# A nanobody against the hydrophobic face of AlkB

The starting design was a 116-residue nanobody lying across a largely hydrophobic face of the bacterial alpha-ketoglutarate-dependent dioxygenase AlkB. Nothing here was measured: all structures and effects on binding were predicted by a model.

Target sequence: MNPHPWTFTLLEIKQRVEQLAQVSFNSVLLNLYRNGSDGVSWHSDDELELAPGQTIASVSFGGTRRFMMKHKTKTEAAKFELKLTHGSVLLMRGETQQHWLHQVPKTKKKVDPRINLTFRVIR

Starting nanobody: EVQLVESGGGLVQAGGSLRLSCAASGSISDIYIIGWYRQAPGKQRVVVASISSDGYTIYSNSVKGRFTISRDNAKNTVYLQMNSLKPEDTAVYYCWLFQFTGRLYWGQGTQVTVSS

A model of the two together, with the target as the first chain:
């Protein structure tokens, strides 16, 4: 989704992401990355309050950060890396949270500030 | 440039209340998010509450129902009303403002200490 020159509000962003994912989200988290010293270690979004197999939508603004995934148990499975750029939407569907870990690694490189909105369905 | 001035931190008993204020000034765009994050000793930063320029609010699960973020009618001051405070809420609280041009500003922080 390509935003217009900053005419979108957060509610409009939520609505557009819901159309893309075909899901009505009832929870949103915001993560703030001031610089490269901010990151998130390997984890899954598999809390008990989340419905199993539900889509999670990650929307990024600002600086580009690396996003990495690895399989929880199959150590020979390929690791994946994506660049989460300004305006990007990442949809994690199906059994992703059951079988995969993800992270946003810290970096000593100079990176611009970033925020991330994680839209979820919680019970 | 945007400047953020925080106030309202202090020492409070568990179960008590405290209200933080953040006055924003300078060249603020029409589209932004302003909010609070906190950092306890030895812990990572956690965003606790935010409000967009169009009034949309986002809370972390740990404070939902206890904290309320609001703006005054002038839209340049944001408040964090913190009720039912717990020792786990002890942290330095930072006001931050993100403009969707990619600029992030934050204040120097204000200490909140919740005694048991």
């Amino acid at each position: 989704m390509n935003p217009h020159p900053w005419t979108f509000t957060l509610l409009e962003i939520k609505q557009r992401v819901e159309q893309l994912a075909q899901v009505s989200f009832n929870s949103v988290l915001l993560n703030l990355y001031r610089n490269g010293s901010d990151g998130v270690s390997w984890h899954s979004d598999d809390e008990l309050e989340l419905a199993p197999g539900q889509t999670i939508a990650s929307v990024s603004f600002g600086g580009t950060r690396r996003f990495m995934m690895k399989h929880k148990t199959k150590t020979e499975a390929a690791k994946f890396e994506l660049k989460l750029t300004h305006g990007s939407v990442l949809l994690m569907r199906g059994e992703t949270q059951q079988h995969w870990l993800h992270q946003v690694p810290k970096t000593k490189k100079k990176v611009d500030p970033r925020i991330n909105l994680t839209f979820r369905v919680i019970r | 440039e945007v400047q953020l001035v925080e106030s309202g931190g202090g020492l409070v008993q568990a179960g008590g209340s405290l209200r933080l204020s953040c006055a924003a000034s300078g060249s603020i765009s029409d589209i932004y998010i302003i909010g609070w994050y906190r950092q306890a000793p030895g812990k990572q930063r956690v965003v606790v509450a935010s409000i967009s320029s169009d009034g949309y609010t986002i809370y972390s699960n740990s404070v939902k129902g206890r904290f309320t973020i609001s703006r005054d009618n002038a839209k340049n001051t944001v408040y964090l009303q913190m009720n039912s405070l717990k020792p786990e809420d002890t942290a330095v609280y930072y006001c931050w403002l993100f403009q969707f041009t990619g600029r992030l500003y934050w204040g120097q922080g204000t200490q909140v200490t919740v005694s048991s």

Residues are numbered sequentially along each chain, not by an antibody scheme. The nanobody's CDR1 and CDR2 lay against the target's N-terminal loop, the helix carrying L10 and K14, and the strand running from V28 to L32. From CDR3, F98 and F100 rested on target F61 and I115. At one edge, framework Y37 hydrogen-bonded to target R34, while framework R45, though close to that like charge, formed a salt bridge with target D38.

Each step changed the best design so far, the parent sequence.

## The edges and centre of the face

The Y56F variant was built first, and was predicted to bind about as well as the parent sequence. In CDR2, Y56 had leaned on target L10, K14 and V28. Phenylalanine kept L10 and V28 but lost K14, while small gains appeared elsewhere, including a hydrogen bond from binder D54 to the backbone of target L10. The hydroxyl seemed dispensable, but removing it brought no advantage, so tyrosine stayed.

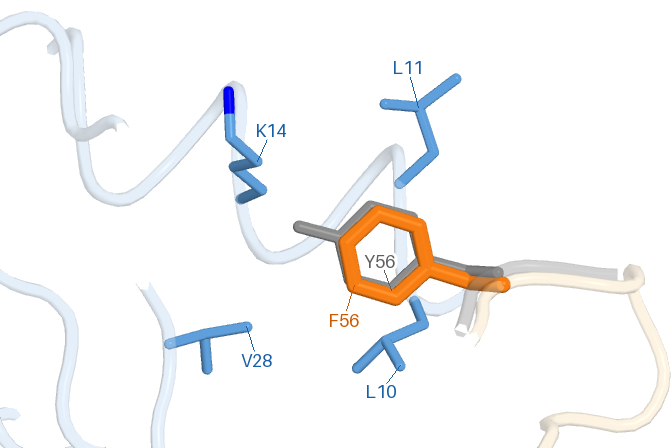
Y56F beside target L10, K14 and V28, with the old side chain gray, the new one orange and the target's residues blue. Each close-up shows one of several predicted models, with close polar atoms joined by dashes; some don't hold up in repeat predictions, and the text doesn't count them.

L104K yielded a much looser predicted binder. L104, in CDR3, had nestled against target L32, R34 and P113, and with lysine the nanobody could not be placed reliably. A positive charge beside an arginine, replacing a leucine on a greasy patch, was probably a poor fit.

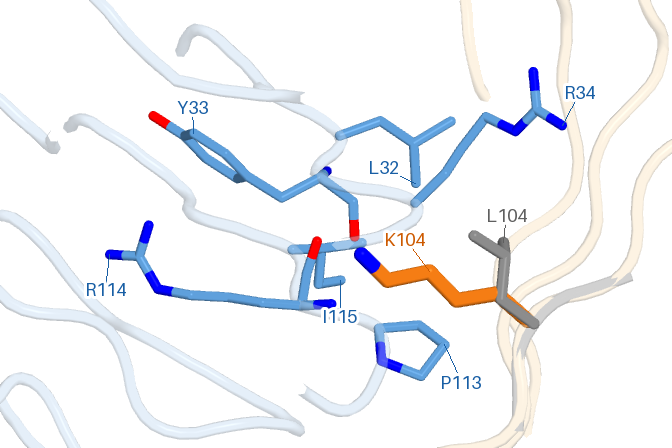
L104K overlaid on the parent's pose, near target L32, R34 and P113.

What I33T/F98I did to modelled binding was weaken it sharply. Binder I33 had covered target L10 and L30, and F98 had covered F61 and I115. The variant had no dependable orientation. Both changes trimmed hydrophobic surface from the centre of the interface, but their shares of the damage could not be separated.

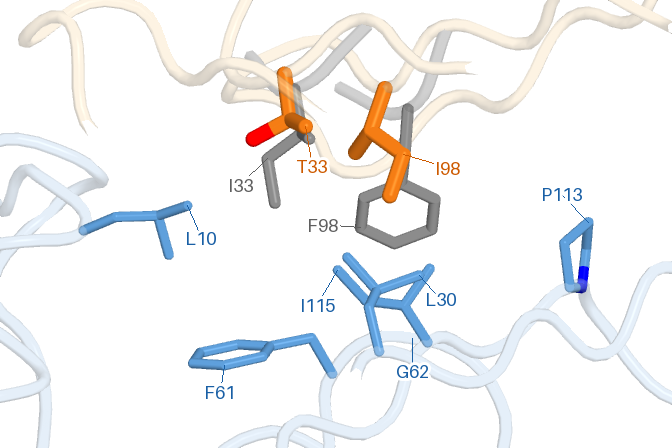
I33T/F98I overlaid on the parent's pose, near target L10, L30, F61 and I115.

Under I58F, the predicted interface became far weaker. I58, in CDR2, had sat on target V28, L29 and L30, and with phenylalanine no convincing complex emerged. The side chain was still hydrophobic, so the likely trouble was shape: a broad ring where a compact branch had fitted the strand.

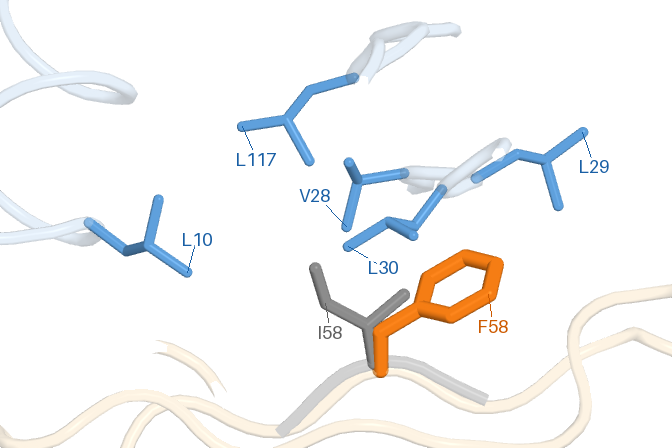
I58F overlaid on the parent's pose, beside target V28, L29 and L30.

## CDR2 and its neighbouring loops

The S52W variant was next, and it was the stronger predicted binder. Serine at this CDR2 position had touched only target L10, whereas tryptophan also reached I13, L30 and L117, plausibly filling a hydrophobic space between helix and sheet. The nanobody shifted. Its Y32 came onto target W6 and hydrogen-bonded to the F8 backbone, and its R45 bonded to the backbone of target L32. In exchange, binder D54 lost its hydrogen bonds to target T9 and L11, and Y56 left V28. S52W was carried forward.

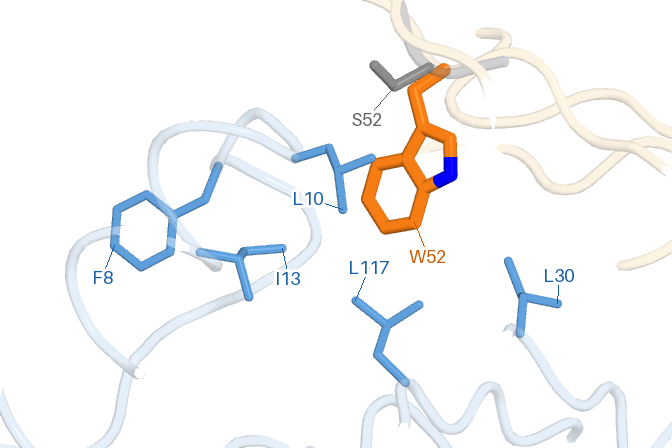
S52W among target L10, I13, L30 and L117.

W96I/F100L, applied to this new parent, gave a much looser predicted binder. In CDR3, W96 had spanned target L30, L32 and I115, while F100 lay on W6. With both rings replaced by smaller aliphatic groups, the placement became uncertain. Lost aromatic surface was a reasonable explanation, though neither change was tested alone.

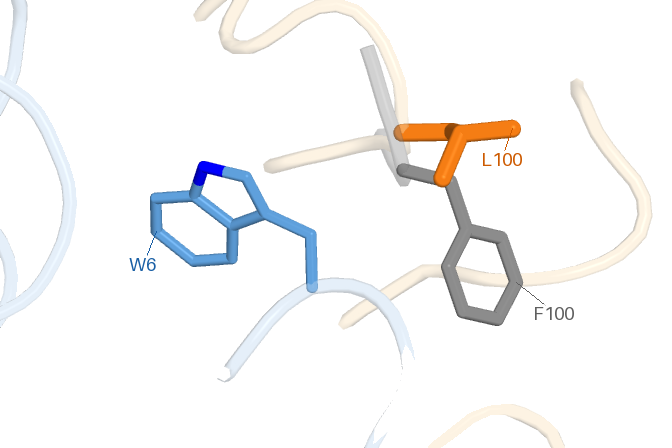
The F100L change of W96I/F100L, overlaid on the parent's pose beside target W6.

W52I weakened the computed binding. Isoleucine held on to target L10 but gave up I13, L30 and L117, and binder I33 picked up L30 instead. In this parent, the tryptophan's reach apparently supplied something that a shorter hydrophobic side chain could not, and W52 stayed.

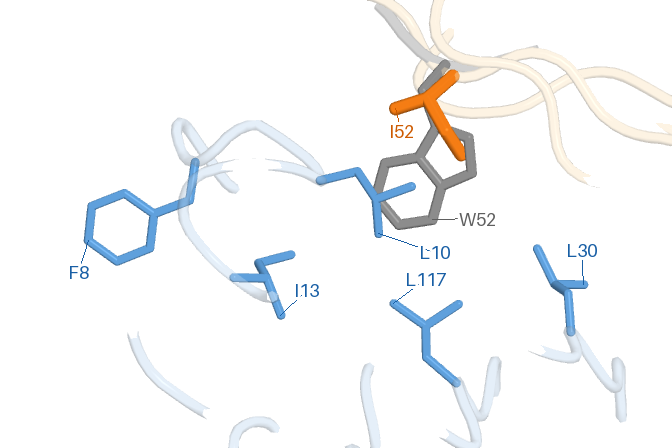
W52I with target L10, I13, L30 and L117.

With S50G/L104T, the modelled interface grew much weaker. Binder S50 had only grazed target L30, while L104 had remained against L32, R34 and P113. The variant found no reliable position. A small, polar threonine at 104 was the natural suspect, but glycine might also have loosened CDR2.

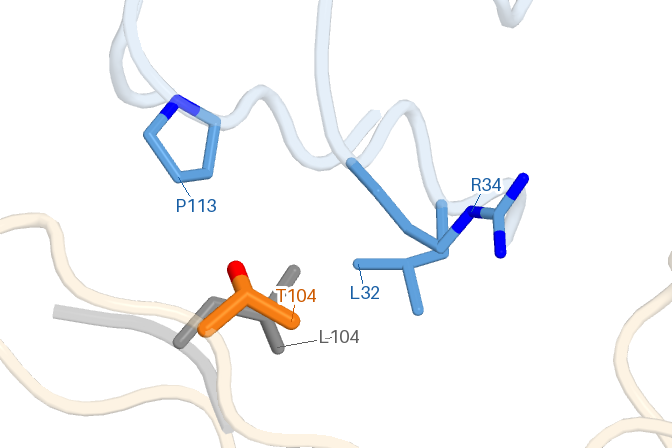
The L104T change of S50G/L104T, overlaid on the parent's pose near target L32, R34 and P113.

The Y32V/I58P variant was predicted to be far weaker than its parent. It removed the binder tyrosine that met target W6 and the F8 backbone, along with the isoleucine that now touched L10 as well as V28 to L30. No trustworthy complex resulted. Either the missing ring or proline's distortion of the binder backbone could have been responsible.

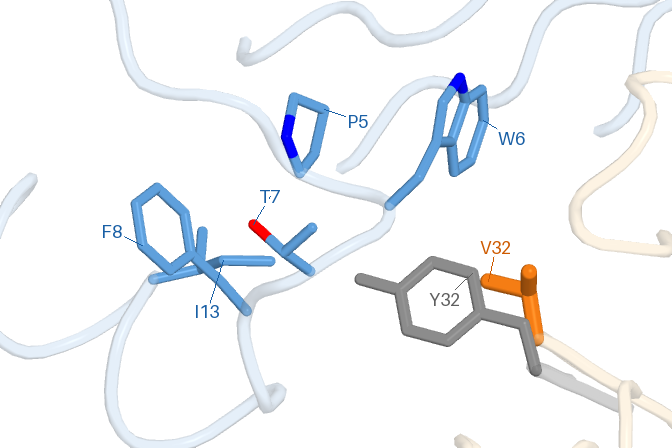
The Y32V change of Y32V/I58P, overlaid on the parent's pose near target W6, F8 and I13.

L104I yielded a much looser binder in the prediction. Isoleucine met the same target residues as leucine, L32, R34 and P113, although binder Y37 lost its packing against L32. These contacts hardly explained so large a drop. The site may have been sensitive to where the side chain branched.

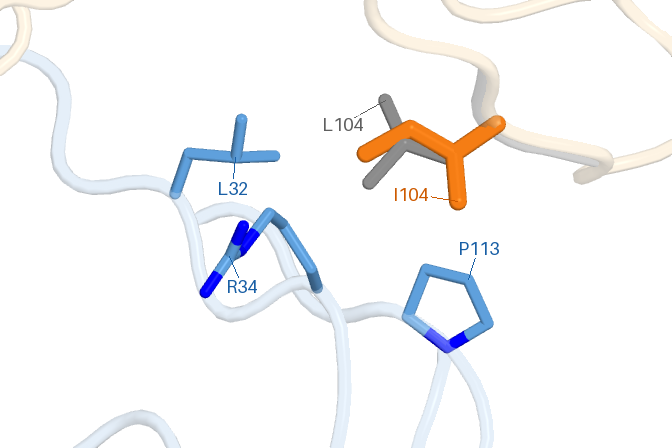
L104I against target L32, R34 and P113.

## CDR1 and CDR2 beside the target helix

What Y32F/W52A did to predicted binding was strengthen it greatly. In CDR1, F32 gave up the tyrosine's hydrogen bond to the target F8 backbone, kept W6, and reached I13 and F61. A52 touched only target L10. Around them, binder I33 regained target L30, D54 recovered its bond to the L11 backbone and Y56 met K14, while R45 lost its backbone bond and I58 left L10.

Target I13 had thus passed from binder position 52 to 32. Perhaps removing the tryptophan made room for a ring that, without its hydroxyl, could settle into a hydrophobic hollow. Neither change could be credited alone, and the pair became the parent sequence.

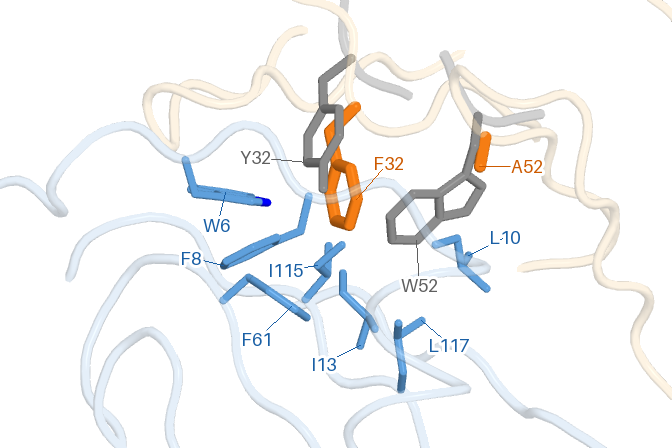
Y32F/W52A among target W6, L10, I13 and F61.

Under F32S, the predicted interface became much weaker. Serine made no lasting contact where the ring had met target W6, I13 and F61. The nanobody shifted, its F98 leaving target W6 and its F100 leaving T7. This suggested that F32 both filled the hollow and helped position CDR3.

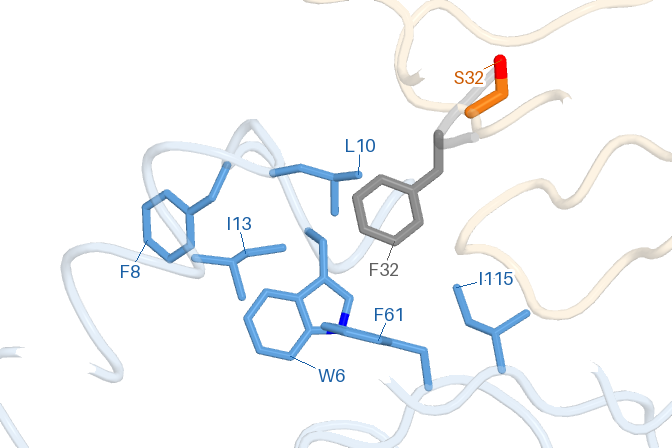
F32S near target W6, I13 and F61.

The F32G variant, built from the same parent, was also a far weaker predicted binder. Glycine left the site unfilled by CDR1, and the same CDR3 contacts went. Binder F100 moved onto target I13 and F61, and I58 gained L10, but this did not compensate. A ring borrowed from CDR3 seemed a poor substitute for F32.

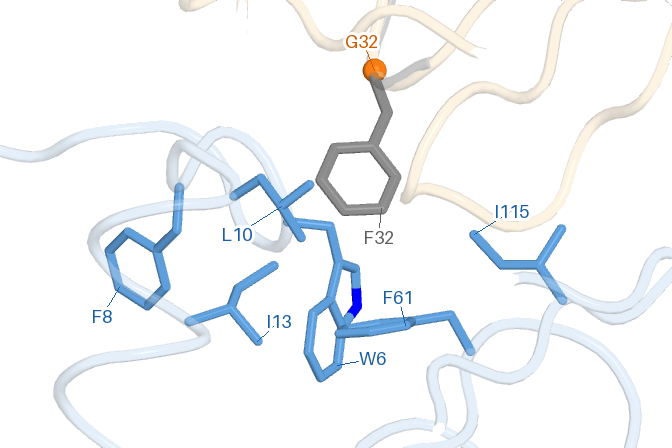
F32G near target W6, I13 and F61.

F32M/L104M gave a much looser modelled binder, with no well-defined placement. Methionine preserved hydrophobic character both at the target's W6, I13 and F61 hollow and at its L32, R34 and P113 patch. Greasiness alone was apparently insufficient at one site or both.

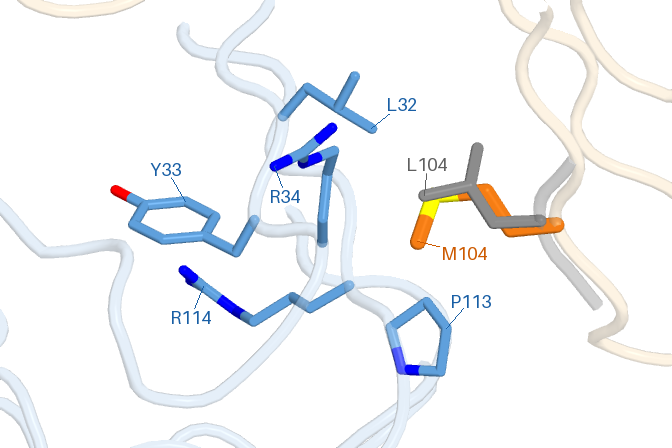
The L104M change of F32M/L104M, overlaid on the parent's pose near target L32, R34 and P113.

A52L sharply weakened the computed binding. Leucine, like alanine, touched only target L10, while binder Y56 lost K14 and V28, and V47 lost L32. Tryptophan had helped here, but alongside Y32 and with a much longer reach. With F32 in place, extra bulk probably just pushed neighbouring residues off the target.

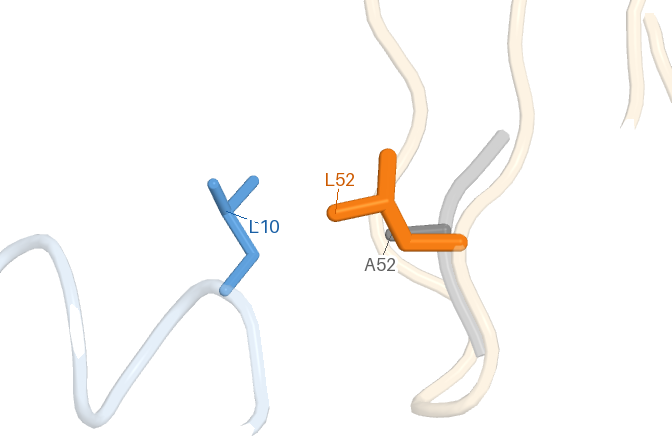
A52L beside target L10.

## CDR3 and the target's N-terminal loop

Under T101S, the predicted interface was neither appreciably stronger nor weaker. Binder T101 had brushed target P3, P5 and W6, and serine brushed N2 and P3. Binder V47 lost target L32 without evident cost. Position 101 looked peripheral, and the parent sequence was kept.

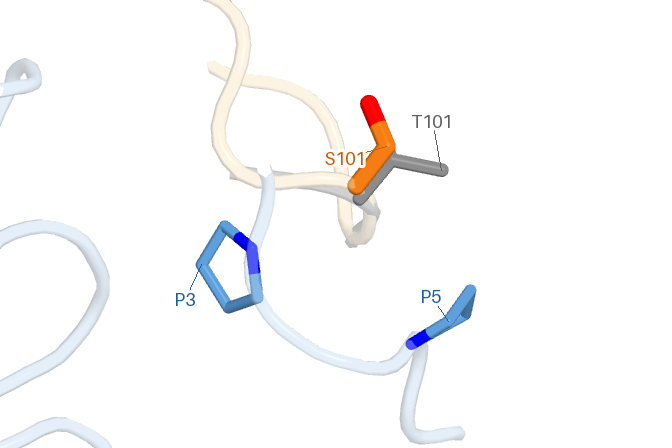
T101S near target P3 and P5.

The F100R variant was predicted to be a far weaker binder. F100 had lain against target W6 and T7, whereas arginine kept only T7, and the nanobody moved. A flexible, charged side chain was presumably a poor replacement for a ring against the target's tryptophan.

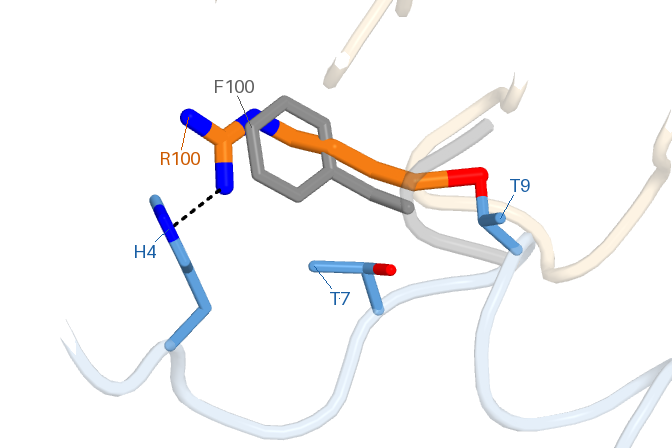
F100R near target H4, T7 and T9, with the old binder laid onto the new pose.

I58D/F100L yielded a much looser predicted binder that could not be placed with assurance. Aspartate brought a charge to the target's hydrophobic V28 to L30 stretch, and leucine removed the ring from W6 and T7. Both were plausible liabilities, and this step did not distinguish them.

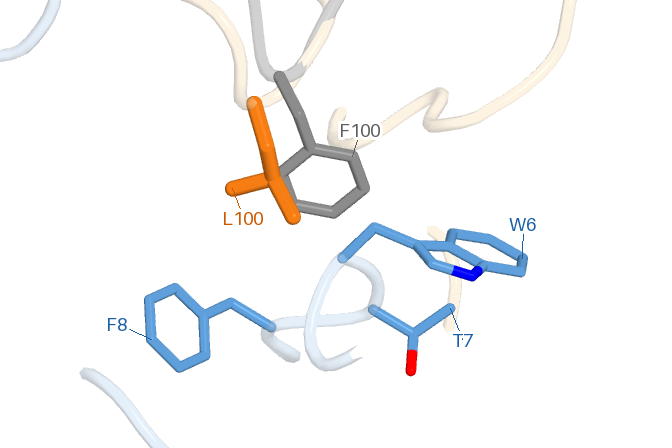
The F100L change of I58D/F100L, beside target W6, T7 and F8.

## The resulting interface

The best design was the one produced by Y32F/W52A, which differed from the start only by Y32F/S52A. It was predicted to bind far better than the start, with a confidently modelled interface.

Final nanobody: EVQLVESGGGLVQAGGSLRLSCAASGSISDIFIIGWYRQAPGKQRVVVASIASDGYTIYSNSVKGRFTISRDNAKNTVYLQMNSLKPEDTAVYYCWLFQFTGRLYWGQGTQVTVSS

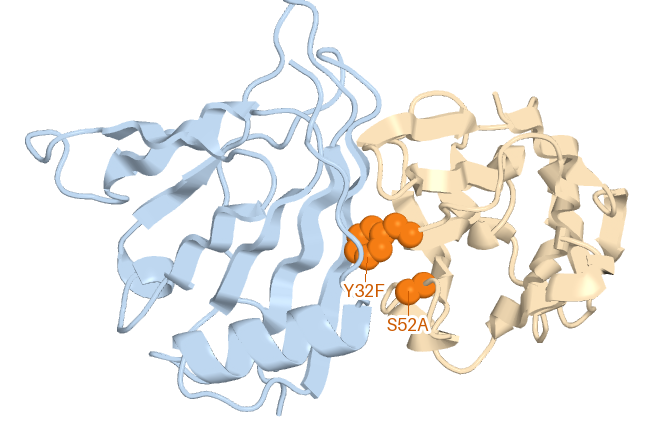
The whole final complex, with the target pale blue, the binder pale orange and the side chains that differ from the start as orange spheres.

## What AlkB wants from a binder

The predictions favored closely fitted hydrophobic side chains. They preferred phenylalanine at binder position 32, against target W6, I13 and F61, paired with a small alanine at 52 beside target L10. They also favored isoleucine at 58 on the target's V28 to L30 strand, a ring at 100 against W6 and T7, and specifically leucine at 104 against L32, R34 and P113.

Binder I33, W96 and F98 covered the central surface around target L30, F61 and I115. They looked worth keeping, although they were only changed in pairs. Polar contacts framed this core, from binder D54 to the backbone of target L10 and L11, Y37 to R34, and R45 to D38. Binder positions 56 and 101 tolerated conservative changes.

The predictions argued against emptying position 32, adding bulk at 52 once F32 was present, and putting charge at 100 or 104. Even hydrophobic swaps at 58 and 104 were costly, which suggested that this face selected for shape as much as for greasiness.